A minibinder against shikimate dehydrogenase

The starting design is a 71-residue helical minibinder that rests its first and third helices against shikimate dehydrogenase (NADP(+)) from Candidatus Pelagibacteraceae. All structures described here are computed, and every effect on binding is a prediction drawn from them, not a measurement.

Target sequence: MKKFLVIGNPISHSLSPLIHNYWMKKYKFLDCSYDKKKVEKKDLINIVNQVRKGEISGVNITVPFKKEIIELLDQVKGSAELAQSVNTLVKEGNKVCGYNTDIEGFRDSLNDDYVEFNDKKIFILGAGGVAPSILEAFVNTANKIYISNRTIKKAKELKQVGDLSLDLLNKNENIIQVIDWGKMPEICDIVVNTTSVGLKKDENLTLDFSEYEKRKEVLFYDLIYNPKETNFLKDARLRGNKTMNGKMMFLYQAMYSFQKWTGVTPEIDDKTIKLLDNA

Starting binder sequence: MDEEIREDIYELFREFLELRYDPKDDPKKDEKVEKKLKRYRRMLKNSDDKEDKKLLKKIERVLKIFERRKR

The predicted pose of the binder on its target:
């Protein structure tokens, strides 16, 4: 039995087991299981060691451990090297390697919905473990990126992650700008919530988006996929803005993790979408 | 510095980034990029040209990422 996990805290609302177990059955990986496990920081080393020993065949990492897991890994590879954020563990020989599928997942979700993001102004809320992935998805093409986080030091660290890519592309470092929490930059084309605010019904971002009233071309994107409509998105919809939740990003990032473990790229078919929608 | 060389170095930086964003790992291409950047580092090491010094700094940032991989 090959064992797979998604780990985080909280974890109860994760739909990764539903989707990965469906694909495992569909693509004939019948001696496999994918489960969710609530963990604390102290548990991470034991899980990494179980992957190293082959007792766990693969792990997805979610909030709040995407950065913290890195120090426990043998290698960090691919886009995870740039983002310094890991959502996928793979055993490679005797090593546990970390990957990031969030960047590709996020980009695919935008392309799937025909969202134009070349030469656009982007406002990223939050600087947690997924925020580097969102930043890296825009850094090559954006006109301007604003970052705001309650802890300004974390926003500045996030800017440094993106500045490497800008520097290598011979682009202006002023493309990424940190804004104090509670302050608003110029009107942006895409506003992305990368924080966990909105997972609970009574949680609200305390930011003033009144200048976005009736701006039907502005996209408000919340990475949260459960609930389907956070207060952030509800307010945007009532203002007349476009909205997206994290549903398709979730499916695409899961698809890429599945491919890393199995070599098979699963189809996001109608049944996959219905399973997620009905959960 | 030769403009052709400068263009090749920026092409290596683009390739470095593309390899990181590609879901498929390609370690042979990655090693080729690293080797070429090491050669350019040696070429630019003693230059007094201001633009060469800026480019050398960028090369060294990328090579530092490769060195972390080997730990």
């Amino acid at each position: 039995m090959k064992k797979f996990l998604v780990i985080g805290n909280p974890i109860s609302h994760s739909l990764s087991p539903l989707i990965h177990n469906y694909w495992m059955k569909k693509y004939k990986f019948l001696d496999c299981s994918y489960d969710k496990k609530k963990v604390e920081k102290k548990d991470l080393i034991n899980i990494v060691n179980q992957v190293r020993k082959g007792e766990i065949s693969g792990v997805n990492i979610t909030v709040p451990f995407k950065k913290e897991i890195i120090e426990l890994l043998d290698q960090v590879k691919g886009s995870a090297e740039l983002a310094q954020s890991v959502n996928t563990l793979v055993k490679e020989g005797n090593k546990v390697c970390g990957y990031n599928t969030d960047i590709e997942g996020f980009r695919d979700s935008l392309n799937d919905d025909y969202v134009e993001f070349n030469d656009k102004k982007i406002f990223i809320l939050g600087a947690g473990g997924v925020a580097p992935s969102i930043l890296e998805a825009f850094v090559n093409t954006a006109n301007k990126i604003y970052i705001s986080n309650r802890t300004i030091k974390k926003a500045k660290e996030l800017k440094q992650v993106g500045d490497l890519s800008l520097d290598l592309l011979n682009k202006n470092e002023n493309i990424i700008q940190v804004i104090d929490w509670g302050k608003m930059p110029e009107i942006c084309d895409i506003v992305v919530n990368t924080t966990s605010v909105g997972l609970k019904k009574d949680e609200n971002l305390t930011l003033d988006f009144s200048e976005y009233e009736k701006r039907k071309e502005v996209l408000f994107y919340d990475l949260i996929y459960n609930p389907k409509e956070t207060n952030f998105l509800k307010d945007a919809r009532l203002r007349g803005n476009k909205t997206m939740n994290g549903k398709m990003m979730f499916l695409y990032q899961a698809m890429y993790s599945f491919q890393k473990w199995t070599g098979v790229t699963p189809e996001i078919d109608d049944k996959t979408i219905k399973l997620l929608d009905n959960a | 510095m030769d403009e052709e060389i400068r263009e090749d170095i920026y092409e290596l930086f683009r390739e470095f980034l593309e390899l990181r964003y590609d879901p498929k790992d390609d370690p042979k291409k990655d090693e080729k990029v690293e080797k070429k950047l090491k050669r350019y580092r040696r070429m630019l090491k003693n230059s007094d040209d201001k633009e060469d010094k800026k480019l050398l700094k960028k090369i060294e940032r990328v090579l530092k990422i490769f060195e972390r991989r080997k730990r």

On the binder's first helix, F13, F16 and L17 cover a hydrophobic patch formed by target L82, L168 and L169. Binder Y10 and Y21 hydrogen-bond to target N170 and E136, respectively, and binder R20 forms a salt bridge with target E81. On the third helix, K58 and R61 pair with target D167, V62 touches target L168, and I65 and R69 meet target E81.

The first mutant carries K58L, and judged against the starting design, its predicted hold on the target is far firmer. The lysine forms a salt bridge with target D167 and a hydrogen bond to its backbone, whereas the leucine simply lies against that residue. A plausible reading is that this position, beside the target's leucine patch, suits a nonpolar side chain, and that the polar bonds do not repay the cost of immobilizing a lysine and partly stripping it of water. K58L is carried forward as the running best.

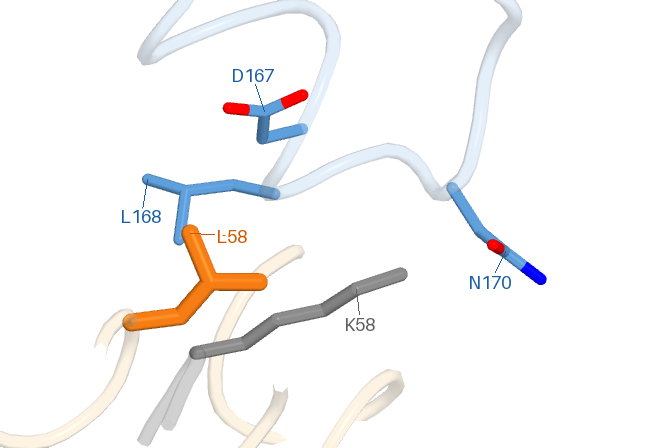
K58L beside target D167, L168 and N170, with the old side chain in gray, the new one in orange and target residues in blue. Dashes in these pictures mark polar contacts in a single prediction; the text goes by what most predictions agree on, which may be fewer bonds.

If we introduce F13Q, we can expect much looser binding. The phenylalanine sits against target L168, but with glutamine the binder cannot be placed reliably, so its new contacts are unknown. Exchanging an aromatic ring for a polar amide probably removes an important part of the hydrophobic face, and F13 is retained.

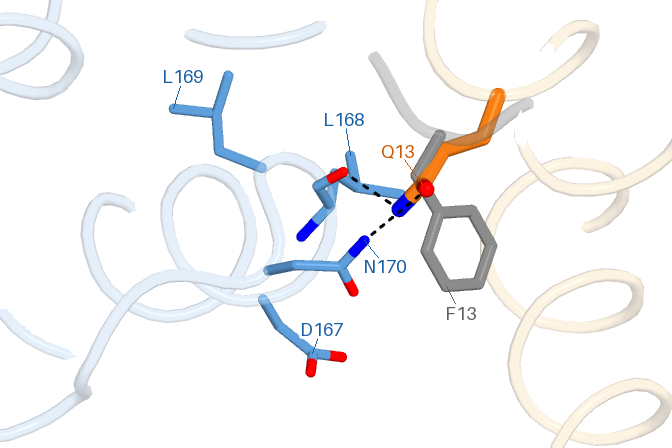
F13Q with target D167, L168, L169 and N170.

According to the predictions, R20Q appears to compromise binding. Glutamine preserves the contacts with target G78 and L82 and the backbone hydrogen bond to target S79, but gives up the arginine's packing and salt bridge with target E81. Binder R69 also loses its bridge to that glutamate, while binder R68 gains one. The rearrangement seems a poor substitute for a positive charge at position 20, and the mutation is dropped.

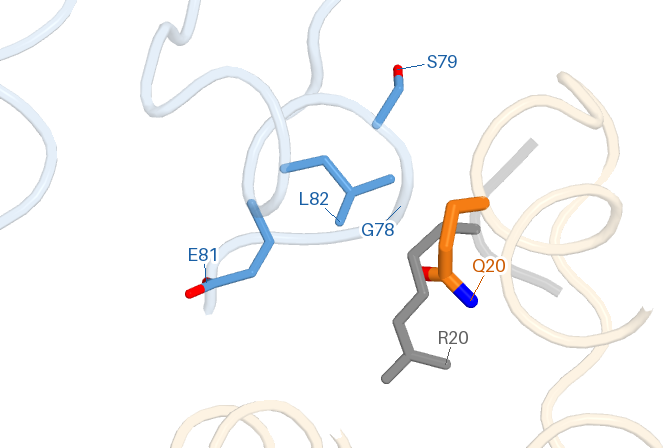
R20Q with target G78, S79, E81 and L82.

K24E improves predicted binding. This residue lies in the loop after the binder's first helix, where neither lysine nor glutamate keeps a lasting contact with the target. Elsewhere, binder Y21 loses its hydrogen bond to target E136. The contacts do not explain the gain, although a charge reversal could act through longer-range electrostatics or the shape of the loop. The running best becomes K24E/K58L.

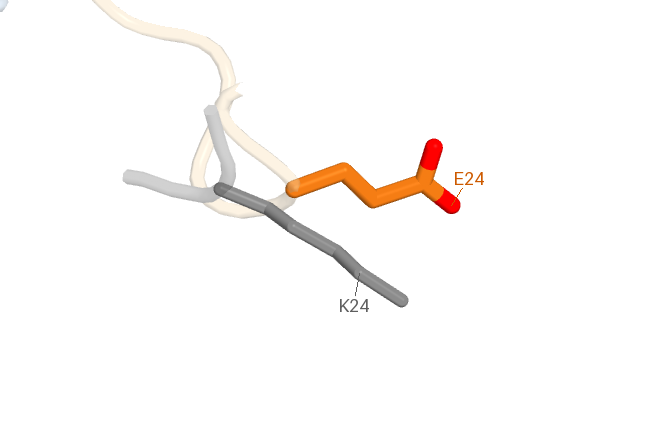
K24E in a binder loop, with no target residue near enough to be drawn.

The R69A mutant is expected to lose affinity for the target. Near the end of the third helix, R69 lies along target E81 and pairs with its carboxylate. Alanine keeps the backbone hydrogen bond to target Q75 but has neither the reach nor the charge to engage the glutamate, which likely accounts for the loss. The arginine stays.

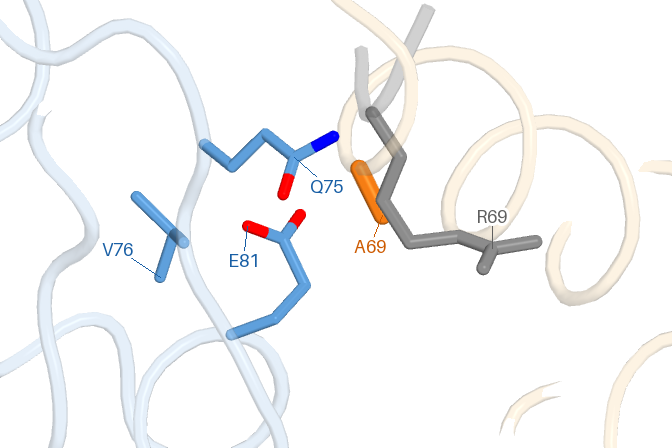
R69A with target Q75, V76 and E81.

Judged against the running best, the D22F mutant has a looser modelled hold on the target. Neither side chain at this loop position makes a stable contact, so the added ring finds no hydrophobic partner there. The neighbouring binder Y21 leaves target S79, touches target N140 and regains its hydrogen bond to target E136, while binder R69 stops packing against target E81. An indirect disturbance of the interface is possible, and the mutation is set aside.

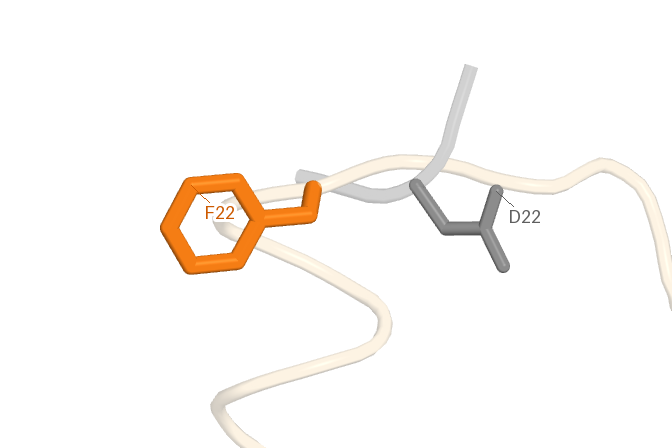
D22F, with no target residue close enough to appear.

If we introduce R20Q again, now alongside K24E, the prediction is far looser binding. As before, glutamine holds on to target G78, S79 and L82, while binder positions 20 and 69 both lose their salt bridges to target E81 and binder R68 gains one. This time binder F16 also parts from target L82, and binder R69 loses its packing on the glutamate, which may explain the larger penalty. The running best keeps R20.

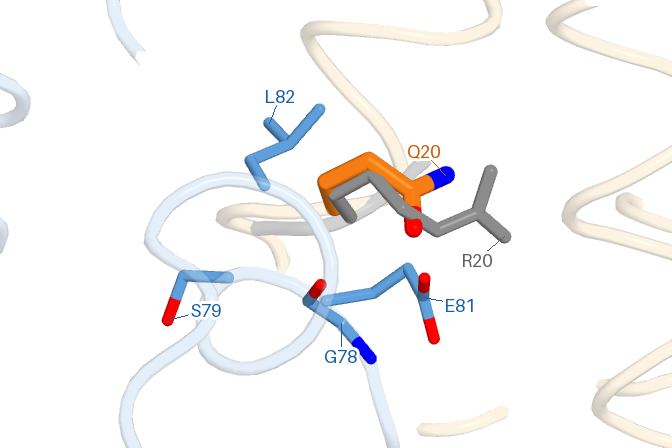
R20Q in the K24E/K58L design, with target G78, S79, E81 and L82.

In the models, the reversion L58K appears to compromise binding severely. In the running best, the leucine touches both D167 and L168 of the target. Lysine gives up the contact with L168 and restores its salt bridge and hydrogen bond to D167, and binder R61 pairs with that aspartate again too. Since these extra polar bonds accompany a much poorer outcome, nonpolar packing seems the more valuable interaction here. L58 remains.

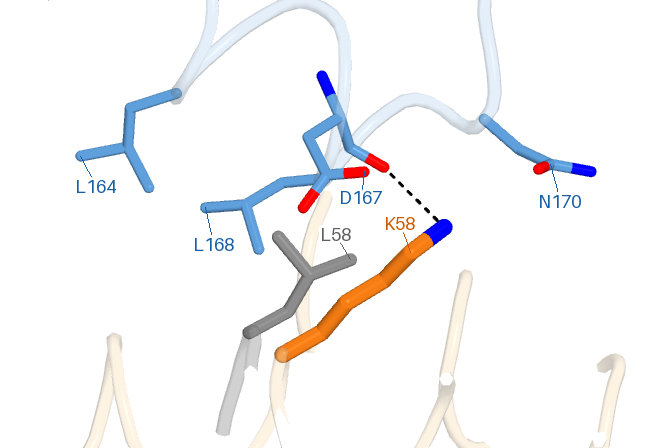
L58K with target L164, D167, L168 and N170.

R69Q weakens predicted binding. Glutamine maintains the backbone hydrogen bond to target Q75 but loses the arginine's contacts with target E81. Binder R20 also lets go of that glutamate, and binder R68 pairs with it instead. This mirrors R20Q and suggests that R20 and R69 help to position each other around their shared partner. The mutation is not kept.

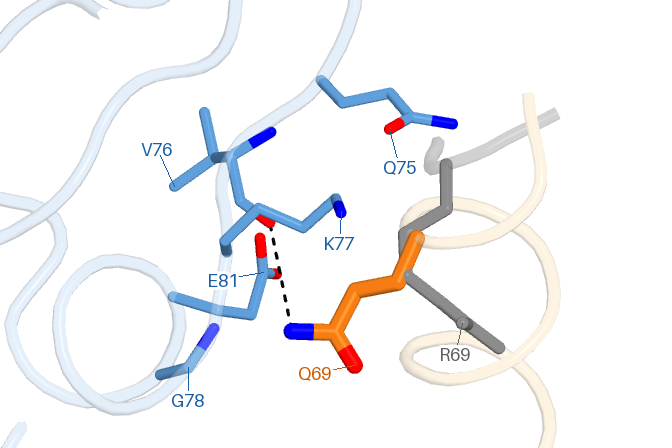
R69Q with target Q75, V76, K77, G78 and E81.

The Y40F mutant is expected to keep roughly the affinity of the running best. Position 40 is on the binder's second helix and has no persistent contact with the target as either residue. Binder Y21 picks up a contact with target E104, without evident benefit. The tyrosine hydroxyl seems dispensable for binding, and the running best is unchanged.

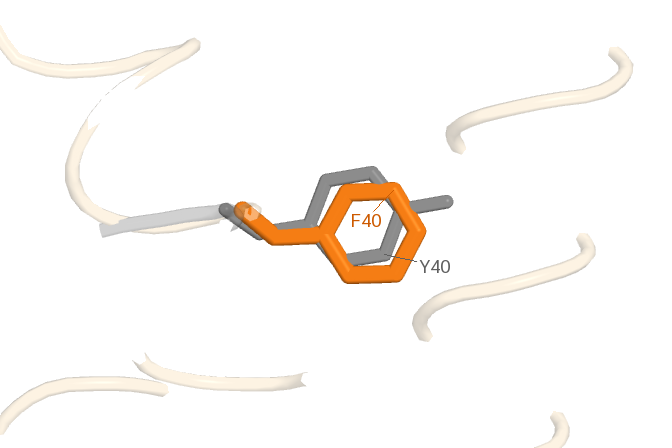
Y40F on the second helix, with no target residue near enough to be shown.

Set against the running best, the R69Y mutant's computed hold on the target is far looser. Tyrosine leans on target Q75 and V76, giving up both the interactions with target E81 and the backbone hydrogen bond to target Q75. Alanine and glutamine preserve that hydrogen bond and suffer less, so the bulky ring may shift the end of the helix in addition to removing its charge. The mutation is discarded.

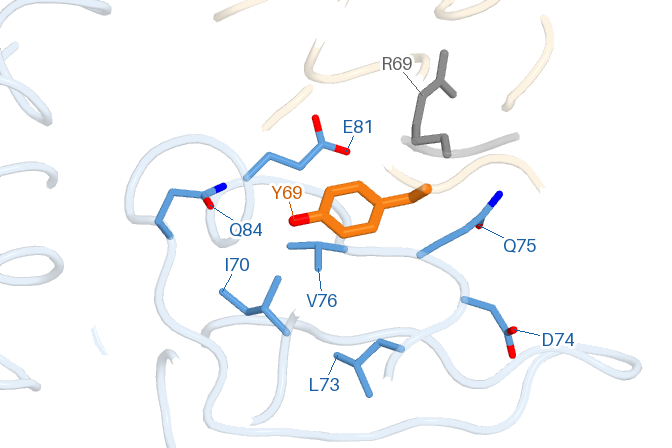
R69Y among target residues including D74, Q75, V76, E81 and Q84.

If we introduce R61E, we see essentially steady binding in the prediction. In the running best, this third-helix arginine rests on target L164 without a salt bridge to target D167, and glutamate rests on the same leucine. Binder L17 loses its contact with target S165. Tolerance of a charge reversal suggests that position 61 works through the aliphatic part of its side chain. With no gain, R61 stays.

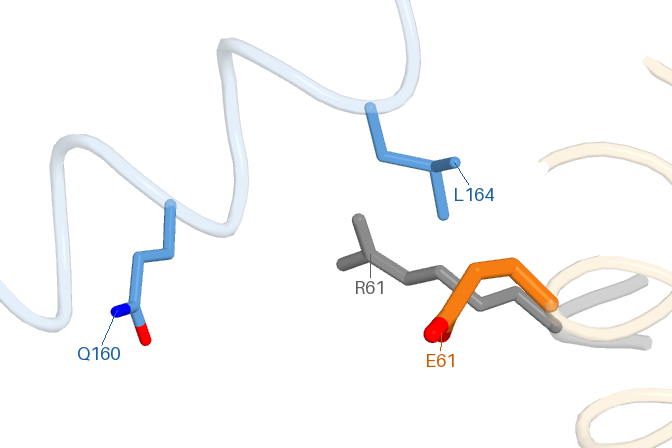
R61E with target Q160 and L164.

By the same calculations, R71K appears to be about neutral. The binder's C-terminal arginine only grazes target D74, and lysine makes no sustained contact. A swap that conserves charge at the fringe of the interface probably has little to disturb, and it is not adopted.

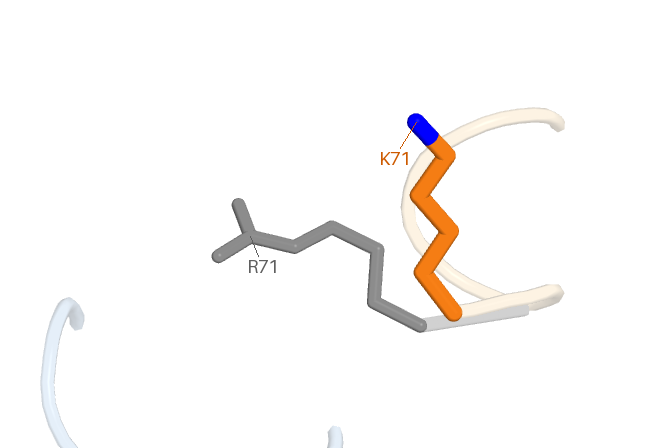
R71K at the binder's C-terminus, with no target residue close enough to be drawn.

R68K has no appreciable effect on predicted binding. The third-helix arginine brushes target D74, and lysine has similarly marginal contacts with target D74 and Q84. Binder Y10 loses its hydrogen bond to target N170 at no apparent cost. Unlike its neighbour R69, R68 seems peripheral in the running best, which stays as it is.

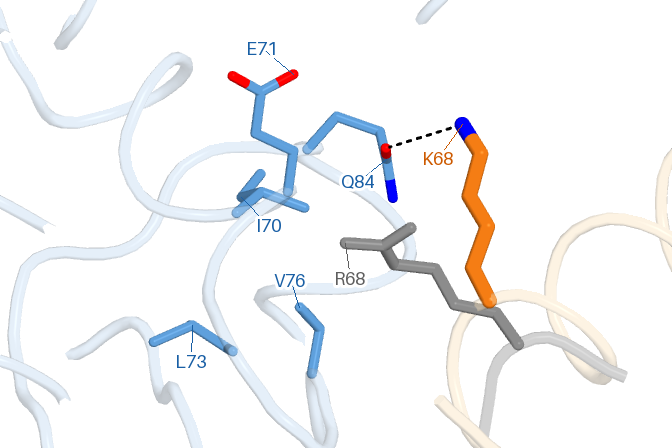
R68K with target I70, E71, L73, V76 and Q84.

The R20S mutant is predicted to lose affinity for the target. Serine still touches target G78 and L82 and keeps the backbone hydrogen bond to target S79, but binder positions 20 and 69 both disengage from target E81. Binder R68 bridges to that glutamate and binder Y21 bonds to target E136, without making up the difference. The shared outcome of serine and glutamine points to arginine's charge and reach as what matters, and R20 is retained.

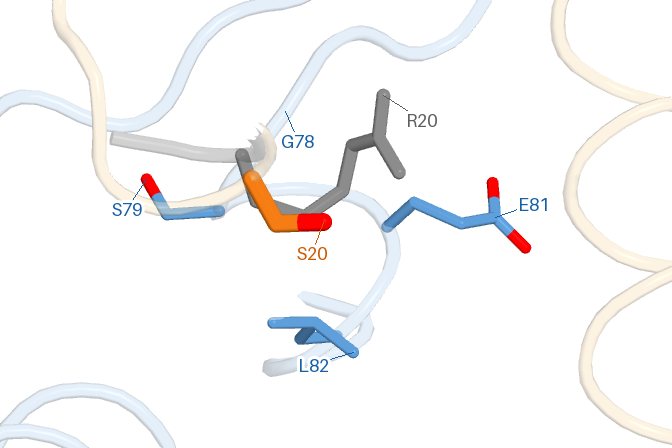
R20S with target G78, S79, E81 and L82.

Compared with the running best, the R69S mutant has a looser predicted hold. Like alanine, serine keeps the backbone hydrogen bond to target Q75 and loses the contacts with target E81. Binder R20 no longer packs against the glutamate either, although binder Y21 recovers its bond to target E136. The missing salt bridge, common to every replacement at position 69, is again the likeliest cause, and the mutation is dropped.

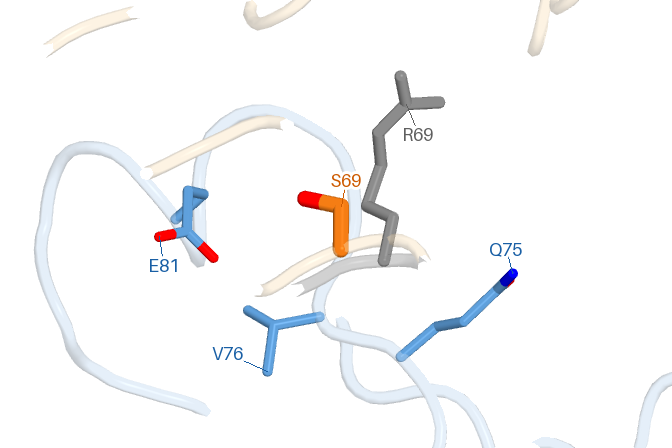
R69S with target Q75, V76 and E81.

If we introduce L17I, we can expect binding to stay about level. The leucine on the first helix touches target L82, S165, L168 and L169, whereas the beta-branched isoleucine reaches only L168 and L169. Packing is also lost between binder F16 and target L82, and between binder R69 and target E81. The contacts do not show why these losses cost so little, though hydrophobic cover of target L168 and L169 may suffice. L17 is kept.

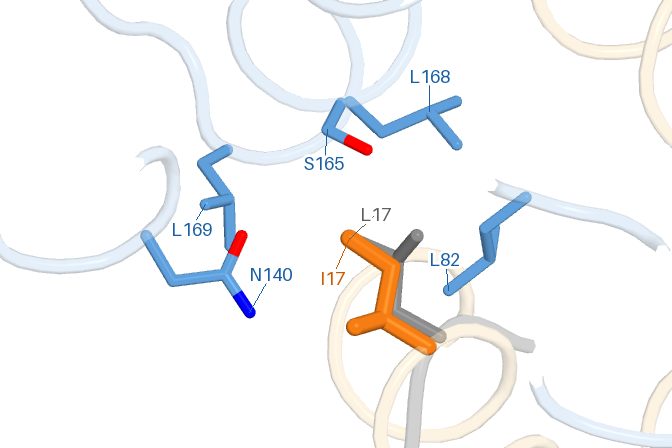
L17I with target L82, N140, S165, L168 and L169.

The best design overall is K24E/K58L, which is predicted to bind far better than the starting design and has a confidently modelled interface.

Final binder sequence: MDEEIREDIYELFREFLELRYDPEDDPKKDEKVEKKLKRYRRMLKNSDDKEDKKLLKLIERVLKIFERRKR

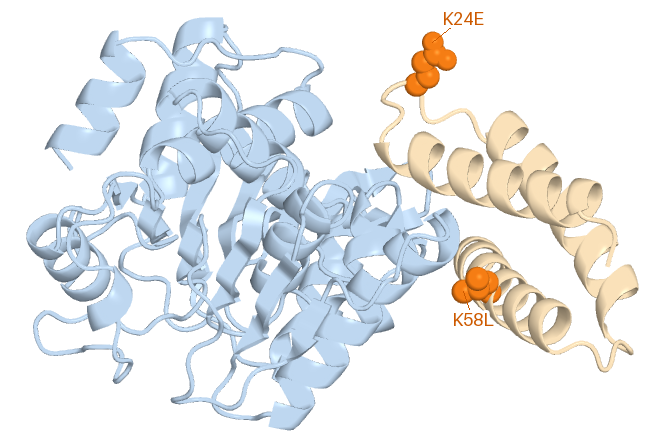
The final complex, with the target in pale blue, the binder in pale orange and the side chains changed by K24E/K58L as orange spheres.

The predictions favor a binder that covers the target's leucine patch with nonpolar side chains. Binder Y10, F13, F16, L17, L58 and V62 gather around target L168, with F16 and L17 extending to target L82. Position 13 does much better with phenylalanine than with glutamine, position 17 accepts leucine or isoleucine, and position 58 strongly prefers leucine to lysine. Next to this patch, target E81 is best served by arginines at both binder positions 20 and 69, accompanied by backbone hydrogen bonds to target S79 and Q75. In the binder's loop, where D25 pairs with target K77 in the final model, glutamate is favored over lysine at position 24 for reasons that remain unclear. Binder positions 40, 61, 68 and 71 tolerate the substitutions tried.

The changes to avoid in the binder, on these predictions, are uncharged residues at positions 20 and 69, particularly tyrosine at 69, a polar amide at 13, a phenylalanine at 22, and giving up nonpolar packing at 58 for a salt bridge to target D167.